# Refining a nanobody against a Methanoregula protease inhibitor

The target is a protease inhibitor I42 family protein from Methanoregula.

Target sequence: MPGIRYSLGENDSGKTIILGKGDIVEINLRWIPGLGFHWVIPVSGCGLELVNAGTFSDGGDFWNNTGHYRVRYRAVSPGTSIIDGKFILSHEGKGDLGFNLTVIVK

Starting nanobody, numbered sequentially: QVQLVETGGGLVQPGGSLRLSCTASGFTFSNSVMTWYRQAPGKQRELVAVILPKTGVTNYTDSVRGRFTISRDNTKNMVYLQMNSLKPEDTAVYYCNVLSSDSWGQGTQVTVSS

The two are predicted to dock like this:
Amino acid sequence: MPGIRYSLGENDSGKTIILGKGDIVEINLRWIPGLGFHWVIPVSGCGLELVNAGTFSDGGDFWNNTGHYRVRYRAVSPGTSIIDGKFILSHEGKGDLGFNLTVIVK
Amino acid sequence: QVQLVETGGGLVQPGGSLRLSCTASGFTFSNSVMTWYRQAPGKQRELVAVILPKTGVTNYTDSVRGRFTISRDNTKNMVYLQMNSLKPEDTAVYYCNVLSSDSWGQGTQVTVSS
């Protein structure tokens, strides 16, 4: 995808990144098809616009345990945003996997 | 490198029970989402059960809910699948895995037949 400044995975959780206006950050998170688990990704602060989000499997069947949840944000104005995602079961609200990212738009 | 070894399969009559075990290595087990899949002859591998690492939250595909129980022992790096009230349609090779791994063990055969 044109304009991607960073393509991040779960090993990048806890980082702070810097974007210029128009830059895109892509976040790839583990995901399992079915069984009611999903990512909830609140973003606090300002400066990011959601571009797209969805599930993907690179070159394979989702049933091969290699699916991921991908979300993309575009930097649209100066500010600081905090991305604080959790992998939860829909009706329980409890989870013990997370992804955190601080994004500074200049 | 992820390594997974499944044991505990066998031949059982309908209504019977089996306990499967999975020994896991090559990753930080205590922080990993663990899964069981199964694959019947001529069918695609299907997800059966999942368990989260710290809270122990579980879920199951509808066809096994109430009959199968996934559990884990983080001190032994083991995952279990207790299978009760077994049916002929549960016949399959069962595989454990860690979420996001494309490495698979040899699996363990479960055959439910009268």

All structures and binding changes described here are computed predictions, not measurements.

## CDR2 and CDR3 at the target's polar loops

The first candidate is Thr55Ser, in the nanobody's CDR2, and predicted binding is essentially unchanged. Threonine hydrogen-bonds to target Asp96 through both backbone and side chain. Serine keeps the backbone bond and stays against Asp96, so the side-chain bond seems dispensable here. The starting design remains the baseline, the design on which new swaps are made and judged.

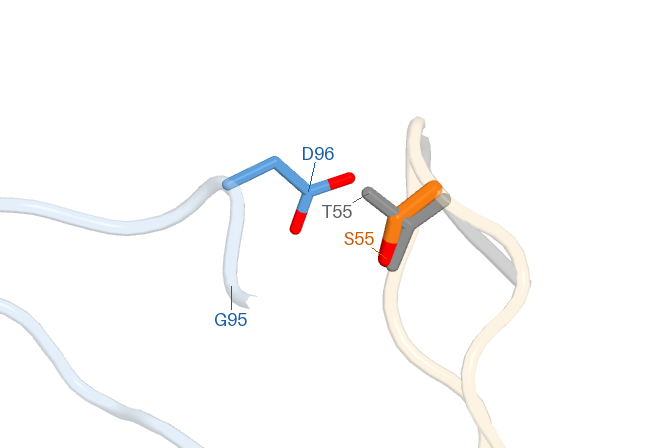
Thr55Ser beside target Gly95 and Asp96, with the old side chain in gray, the new one in orange and target residues in blue. Throughout, dashed lines are the polar contacts of just the one model drawn; the text follows the consensus of the predictions, so the two can differ.

Pro53Tyr+Lys54Arg, in the same loop, also leaves predicted binding about the same. Unlike proline, tyrosine has a backbone NH to donate, and its backbone now bonds to target Asp96. Arginine retains lysine's contacts and adds a hydrogen bond to the Asp96 backbone. Meanwhile, binder Val57 loses touch with target Leu89, which may offset these gains. The baseline stays.

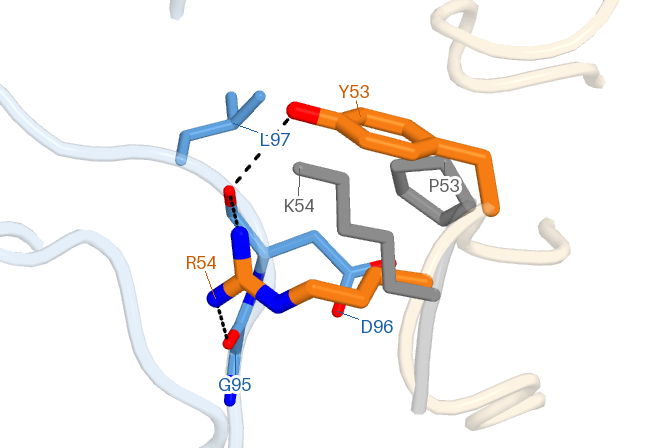
Pro53Tyr+Lys54Arg with target Gly95, Asp96 and Leu97.

With Asn97Gln, in CDR3, predicted binding is weaker. Asparagine rests against target Asn65, whereas glutamine hardly meets it, and binder Trp104 loses its Asn65 contact too. A new salt bridge from binder Asp102 to target Arg30 does not compensate. The longer amide probably fits this spot less well, and Asn97 is kept.

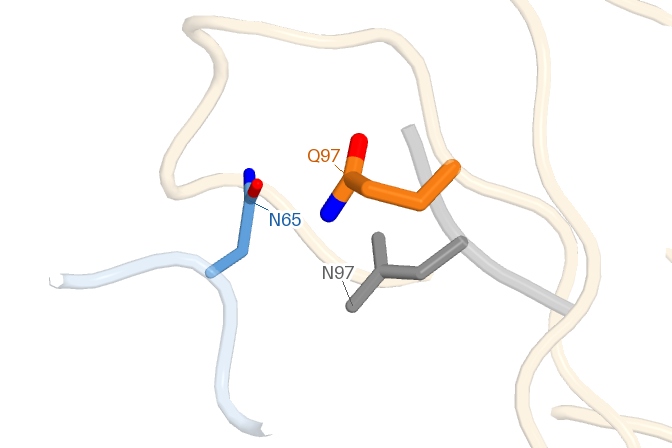
Asn97Gln next to target Asn65.

Pro53Tyr on its own leaves predicted binding effectively unchanged. Tyrosine lies against target Asp96 and Leu97, as proline does, and adds the backbone bond to Asp96. Binder Val57 again parts from target Leu89, so that trade does not require Arg54. The swap is not adopted.

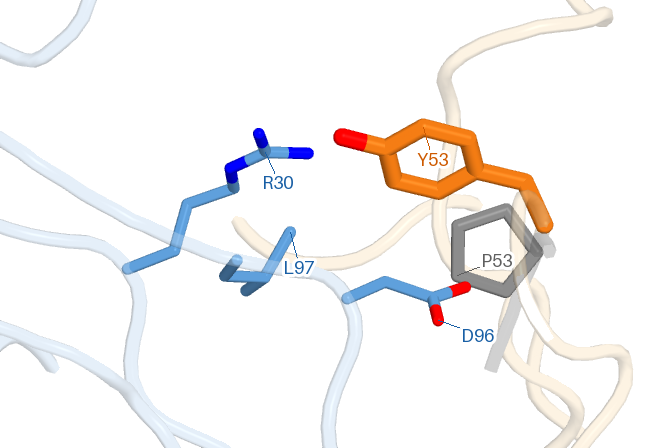
Pro53Tyr with target Arg30, Asp96 and Leu97.

Pro53Phe is predicted to bind worse. Where proline meets target Asp96 and Leu97 in a defined arrangement, this candidate cannot be placed reliably on the target. Phenylalanine lacks only tyrosine's hydroxyl, so a wholly nonpolar ring may be unwelcome here, but there are no contacts to confirm it. The starting design is still the baseline.

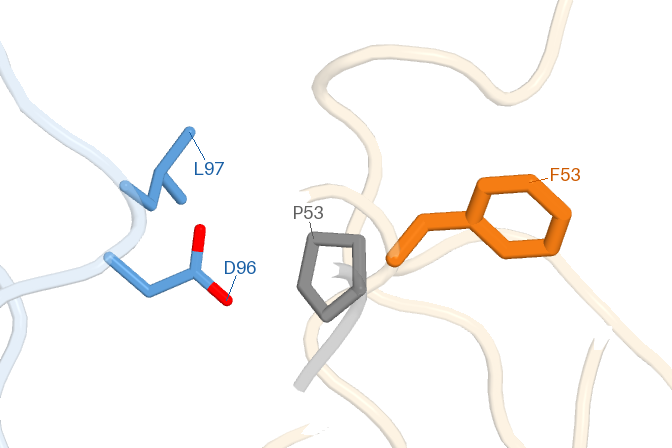
Pro53Phe shown with target Asp96 and Leu97.

## The hydrophobic surface around target Phe37 and Phe87

Leu52Met+Pro53Tyr+Lys54Arg+Ser100Gly alters CDR2 and CDR3 together, and predicted binding is improved. Met52 keeps leucine's contacts with target Phe37 and Asp96 and also reaches Phe87. Its flexible, sulfur-containing side chain is a type that often sits well against aromatic rings. Binder Tyr53 and Arg54 both bond to the target's Asp96 backbone through their side chains, which proline and lysine do not.

In CDR3, Gly100 preserves serine's backbone-to-backbone bond with target Asn65, while neighboring Leu99 gains a backbone bond to target Arg30. The swaps at 53 and 54 are neutral as a pair, which suggests that Met52, Gly100 or their interplay with that pair matters, though none is isolated. This candidate becomes the baseline.

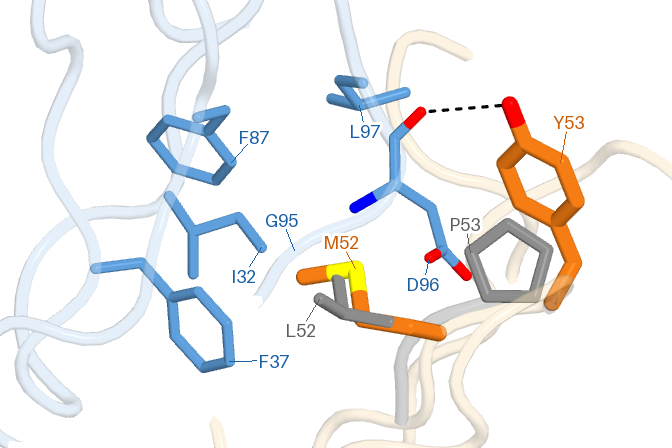
Leu52Met and Pro53Tyr among target residues including Phe37, Phe87, Asp96 and Leu97.

Val33Tyr+Val50Ala+Val98Ala+Ser101Lys, spanning all three CDRs, is expected to be a weaker binder. In CDR1, Val33 touches only target Leu97, while tyrosine also reaches Phe37, Phe87 and Asp96 and hydrogen-bonds to the target backbone. Shrinking Val50, however, gives up target Ile32 and Leu35, leaving just Phe37. Ala98 and Lys101 keep their backbone bonds to target Asn65.

Elsewhere, binder Met52 and Leu99 gain contacts as Thr55, Val57 and Asn97 lose some. Lost hydrophobic cover at position 50 is a plausible cost, though the bulky tyrosine could also be displacing its neighbors. None of these swaps is kept.

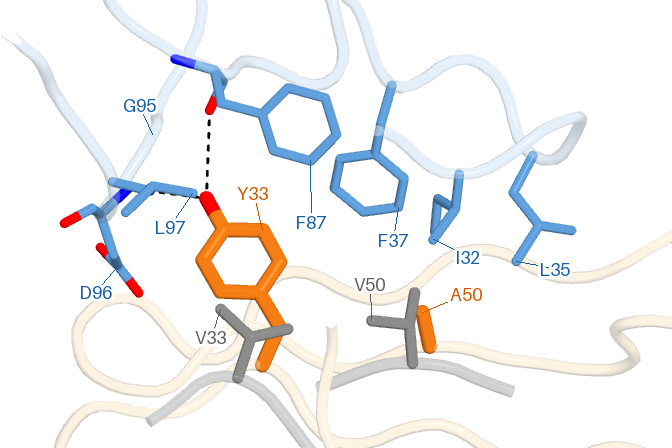
Val33Tyr and Val50Ala with target residues including Ile32, Leu35, Phe37, Phe87 and Leu97.

For Gly56Arg+Leu99Met, predicted binding is stronger. Position 56, in CDR2, only grazes target Asp96 with either residue. The visible change is in CDR3: Leu99 lies against target Arg30 and Ile32, and methionine extends that reach to Trp31, Phe87 and Leu97 while keeping the backbone bond to Arg30. An unbranched chain may settle better into this largely nonpolar patch, although a contribution from Arg56 cannot be excluded. Both swaps enter the baseline.

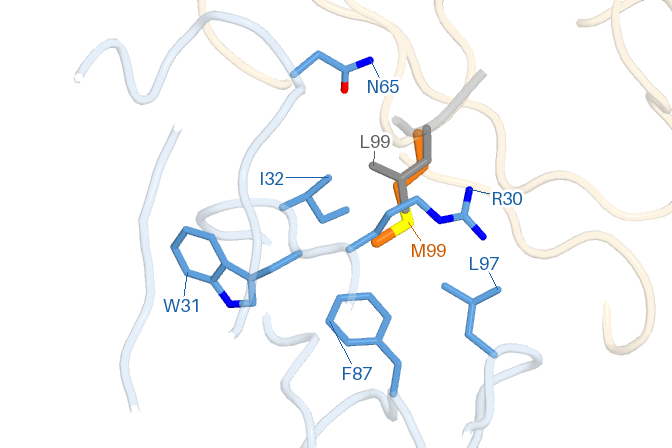
Leu99Met with target Arg30, Trp31, Ile32, Asn65, Phe87 and Leu97.

Met52Phe+Thr58Leu+Asn97Ser+Gly100Ala, across CDR2 and CDR3, is predicted to bind far worse. In the baseline, Met52 meets target Phe37, Gly95 and Asp96, Thr58 brushes target Leu89, and Asn97 and Gly100 engage target Asn65. The candidate yields no trustworthy complex, so contacts cannot identify the cause. A rigid ring at 52 or a disturbed fit around Asn65 are both possibilities. The baseline holds.

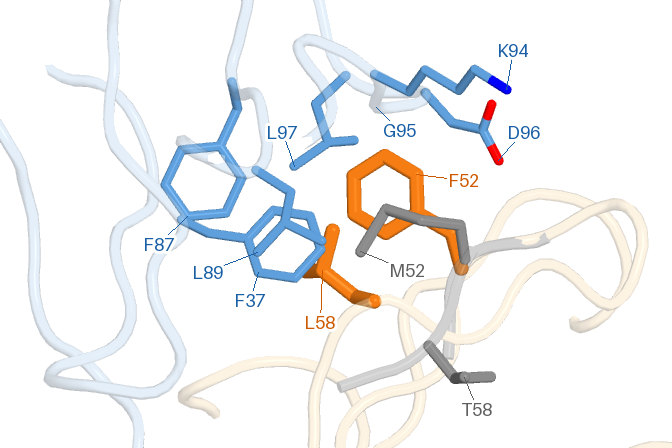
Met52Phe and Thr58Leu laid onto the baseline's pose, near target residues including Phe37, Phe87, Leu89 and Asp96.

## CDR1 and the neighboring CDR2 tip

Ser30Arg, in CDR1, reduces predicted binding. Neither residue makes a lasting contact with the target, so the effect appears indirect. Binder Val33 loses target Leu97, and Tyr53 loses its side-chain hydrogen bond and close fit with target Asp96, although Met52 gains target Phe87. The contacts do not reveal why these shifts occur. Ser30 stays.

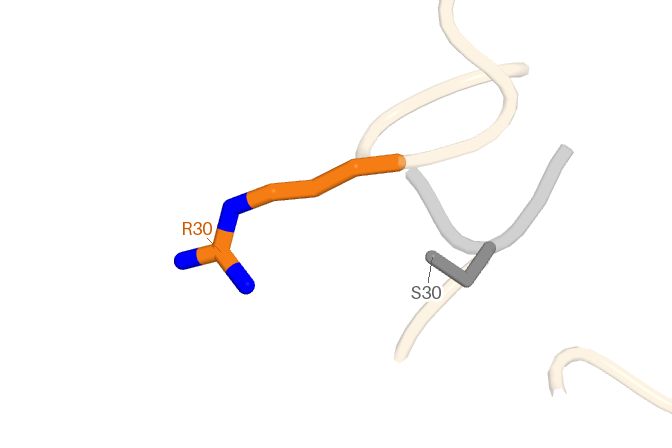
Ser30Arg on the nanobody, with no target residue close enough to be drawn.

Tyr53Leu, in CDR2, is expected to be a weaker binder. Leucine keeps the backbone bond to target Asp96 and picks up Leu97, but it has no hydroxyl to bond with the Asp96 backbone. Binder Met52 and Thr55 also loosen their hold on Asp96, and Met99 loses target Leu97. In this baseline, tyrosine may help organize the surrounding loop, and it is retained.

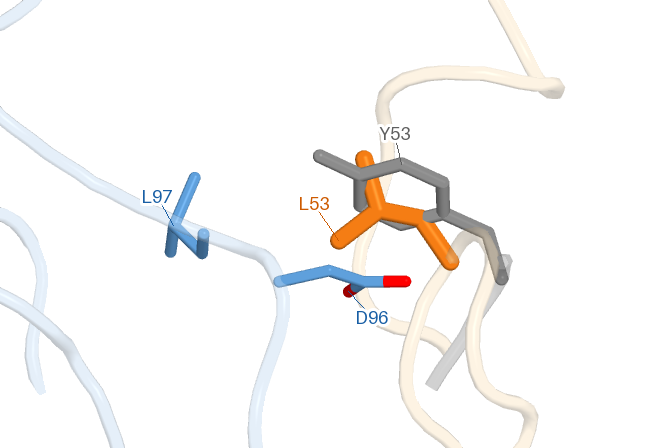
Tyr53Leu beside target Asp96 and Leu97.

Thr35Leu, in CDR1, is predicted to bind better. Threonine makes only glancing contact with target Asn65, whereas leucine settles against target Ile32. Because this is a lone swap, the gain can be assigned to it. The likely reason is that a larger, nonpolar side chain helps bury Ile32 alongside binder Leu47, Val50 and Met99. Leu35 joins the baseline.

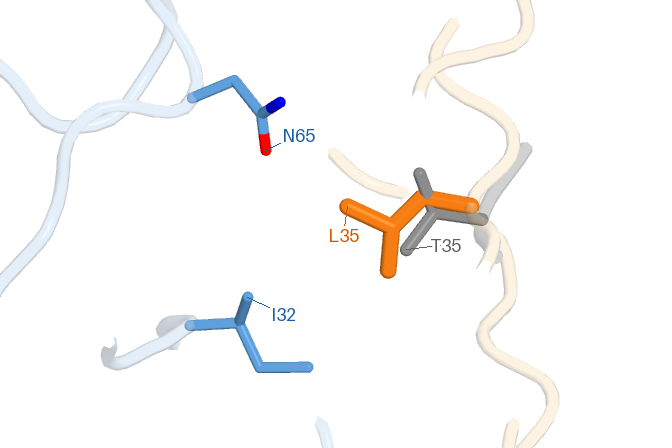
Thr35Leu with target Ile32 and Asn65.

## Around target Ile32 and the flanking hydrogen bonds

With Val98Ile+Gly100Trp, in CDR3, predicted binding is much weaker. Both positions keep their backbone bonds to target Asn65, and tryptophan adds contacts with target Arg30, Ile32, Phe87 and Leu97. But that surface is already occupied: binder Leu35 and Leu47 now lose Ile32, and Val33 loses Leu97. The large ring probably disrupts an existing fit, though Ile98 may share responsibility. The pair is dropped.

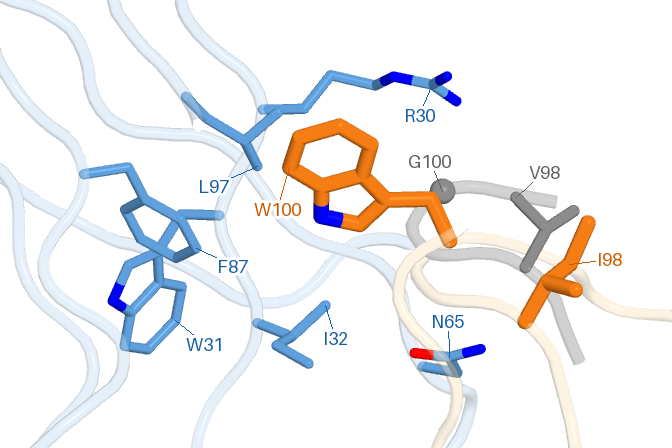
Val98Ile+Gly100Trp with target Arg30, Trp31, Ile32, Asn65, Phe87 and Leu97.

Asn59Leu, in CDR2, sharply reduces predicted binding. Asparagine touches target Leu35 and Leu89 and hydrogen-bonds to the backbone of the former. Leucine keeps the nonpolar contacts and adds target Phe37, but cannot form that bond. Binder Leu47 also loses target Ile32, and Val57 loses Phe37. The amide seems to anchor this edge of the hydrophobic surface, so Asn59 stays.

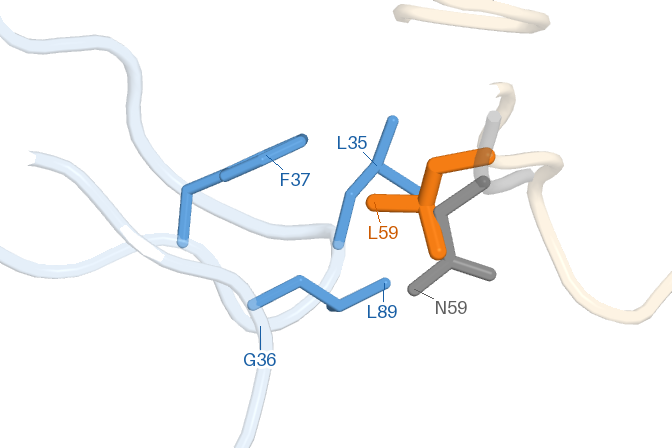
Asn59Leu with target Leu35, Gly36, Phe37 and Leu89.

Leu35Thr+Met52Leu+Tyr53Pro+Met99Leu restores four starting residues and is expected to be a far weaker binder. Thr35 scarcely reaches target Ile32, which binder Val50 also loses. Pro53 gives up the hydrogen bonds to target Asp96, and Leu99 withdraws from target Trp31, Phe87 and Leu97. Leu52 keeps methionine's contacts and adds Phe87, so reaching that ring is not unique to methionine. The result supports the four baseline residues as a group, and they remain.

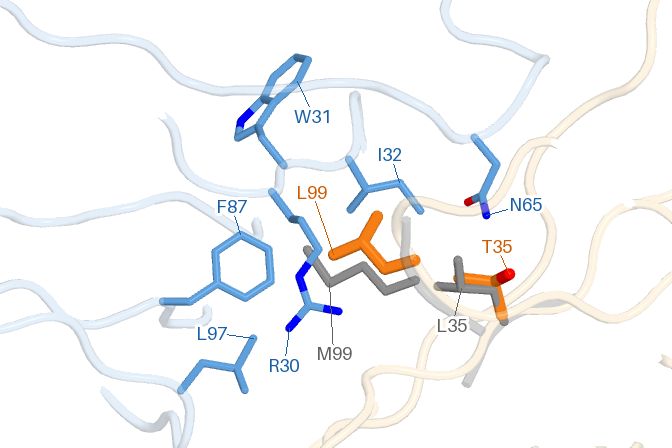
Leu35Thr and Met99Leu with target Arg30, Trp31, Ile32, Asn65, Phe87 and Leu97.

Leu35Ser+Thr55Asn+Asn97Thr+Asp102Leu is predicted to bind much worse. Ser35 loses target Ile32, as does binder Val50. Thr97 makes little contact with target Asn65, and the hydrogen bond from framework Tyr37 to Asn65 disappears. Asn55 trades a side-chain bond to target Asp96 for one to the Gly95 backbone, while Leu102 in CDR3 meets target Thr66 more closely than aspartate does. The losses at 35 and 97 agree with the lone swaps at those positions, but their shares cannot be separated. The baseline is unchanged.

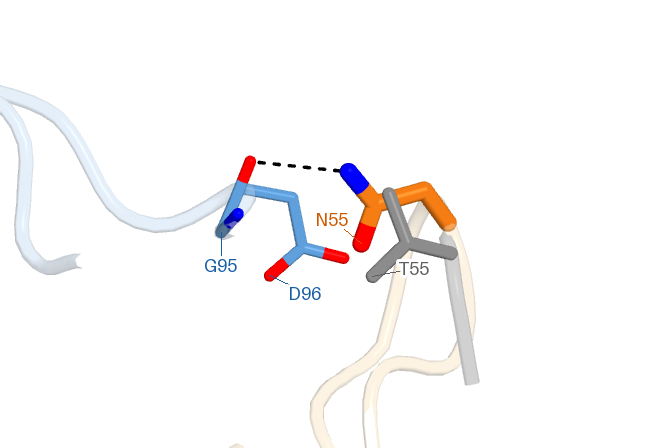
Thr55Asn beside target Gly95 and Asp96.

## The whole interface

The best design carries Thr35Leu+Leu52Met+Pro53Tyr+Lys54Arg+Gly56Arg+Leu99Met+Ser100Gly. Its predicted binding is far stronger than that of the starting nanobody, and its interface is modelled with confidence.

Final sequence: QVQLVETGGGLVQPGGSLRLSCTASGFTFSNSVMLWYRQAPGKQRELVAVIMYRTRVTNYTDSVRGRFTISRDNTKNMVYLQMNSLKPEDTAVYYCNVMGSDSWGQGTQVTVSS

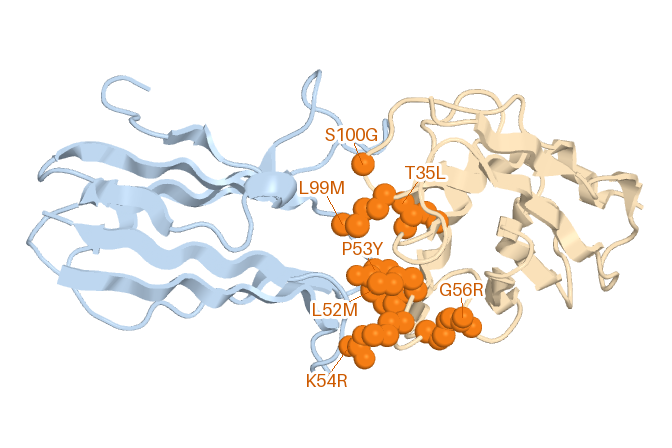
The final complex, with the target in pale blue, the binder in pale orange and side chains that differ from the start as orange spheres.

The predictions favor a binder that covers the target's hydrophobic surface with medium-sized, nonpolar side chains. Binder Leu35, Leu47, Val50 and Met99 surround target Ile32, with Leu35 the most directly supported. Met99 also reaches target Trp31, Phe87 and Leu97, while Met52 and Val57 meet target Phe37. Both methionines are favored as parts of combinations.

Around that surface, the predictions favor well-placed polar groups. The backbone of binder residues 53 to 55 holds target Asp96, aided by the Tyr53 hydroxyl and an Arg54 salt bridge. Binder Asn59 bonds to the backbone of target Leu35. Target Asn65 is enclosed by binder Tyr37, Asn97, Trp104 and the CDR3 backbone, with asparagine preferred at 97 and a small residue at 100.

They disfavor replacing Tyr53 or Asn59 with leucine, lengthening Asn97 and putting arginine at binder position 30. Combinations that shrink 35 or 50, or place large rings at 33, 52 or 100, also fare poorly. Against this target, extra contact is most likely to improve predicted binding when the cover over Ile32 and the surrounding hydrogen bonds stay intact.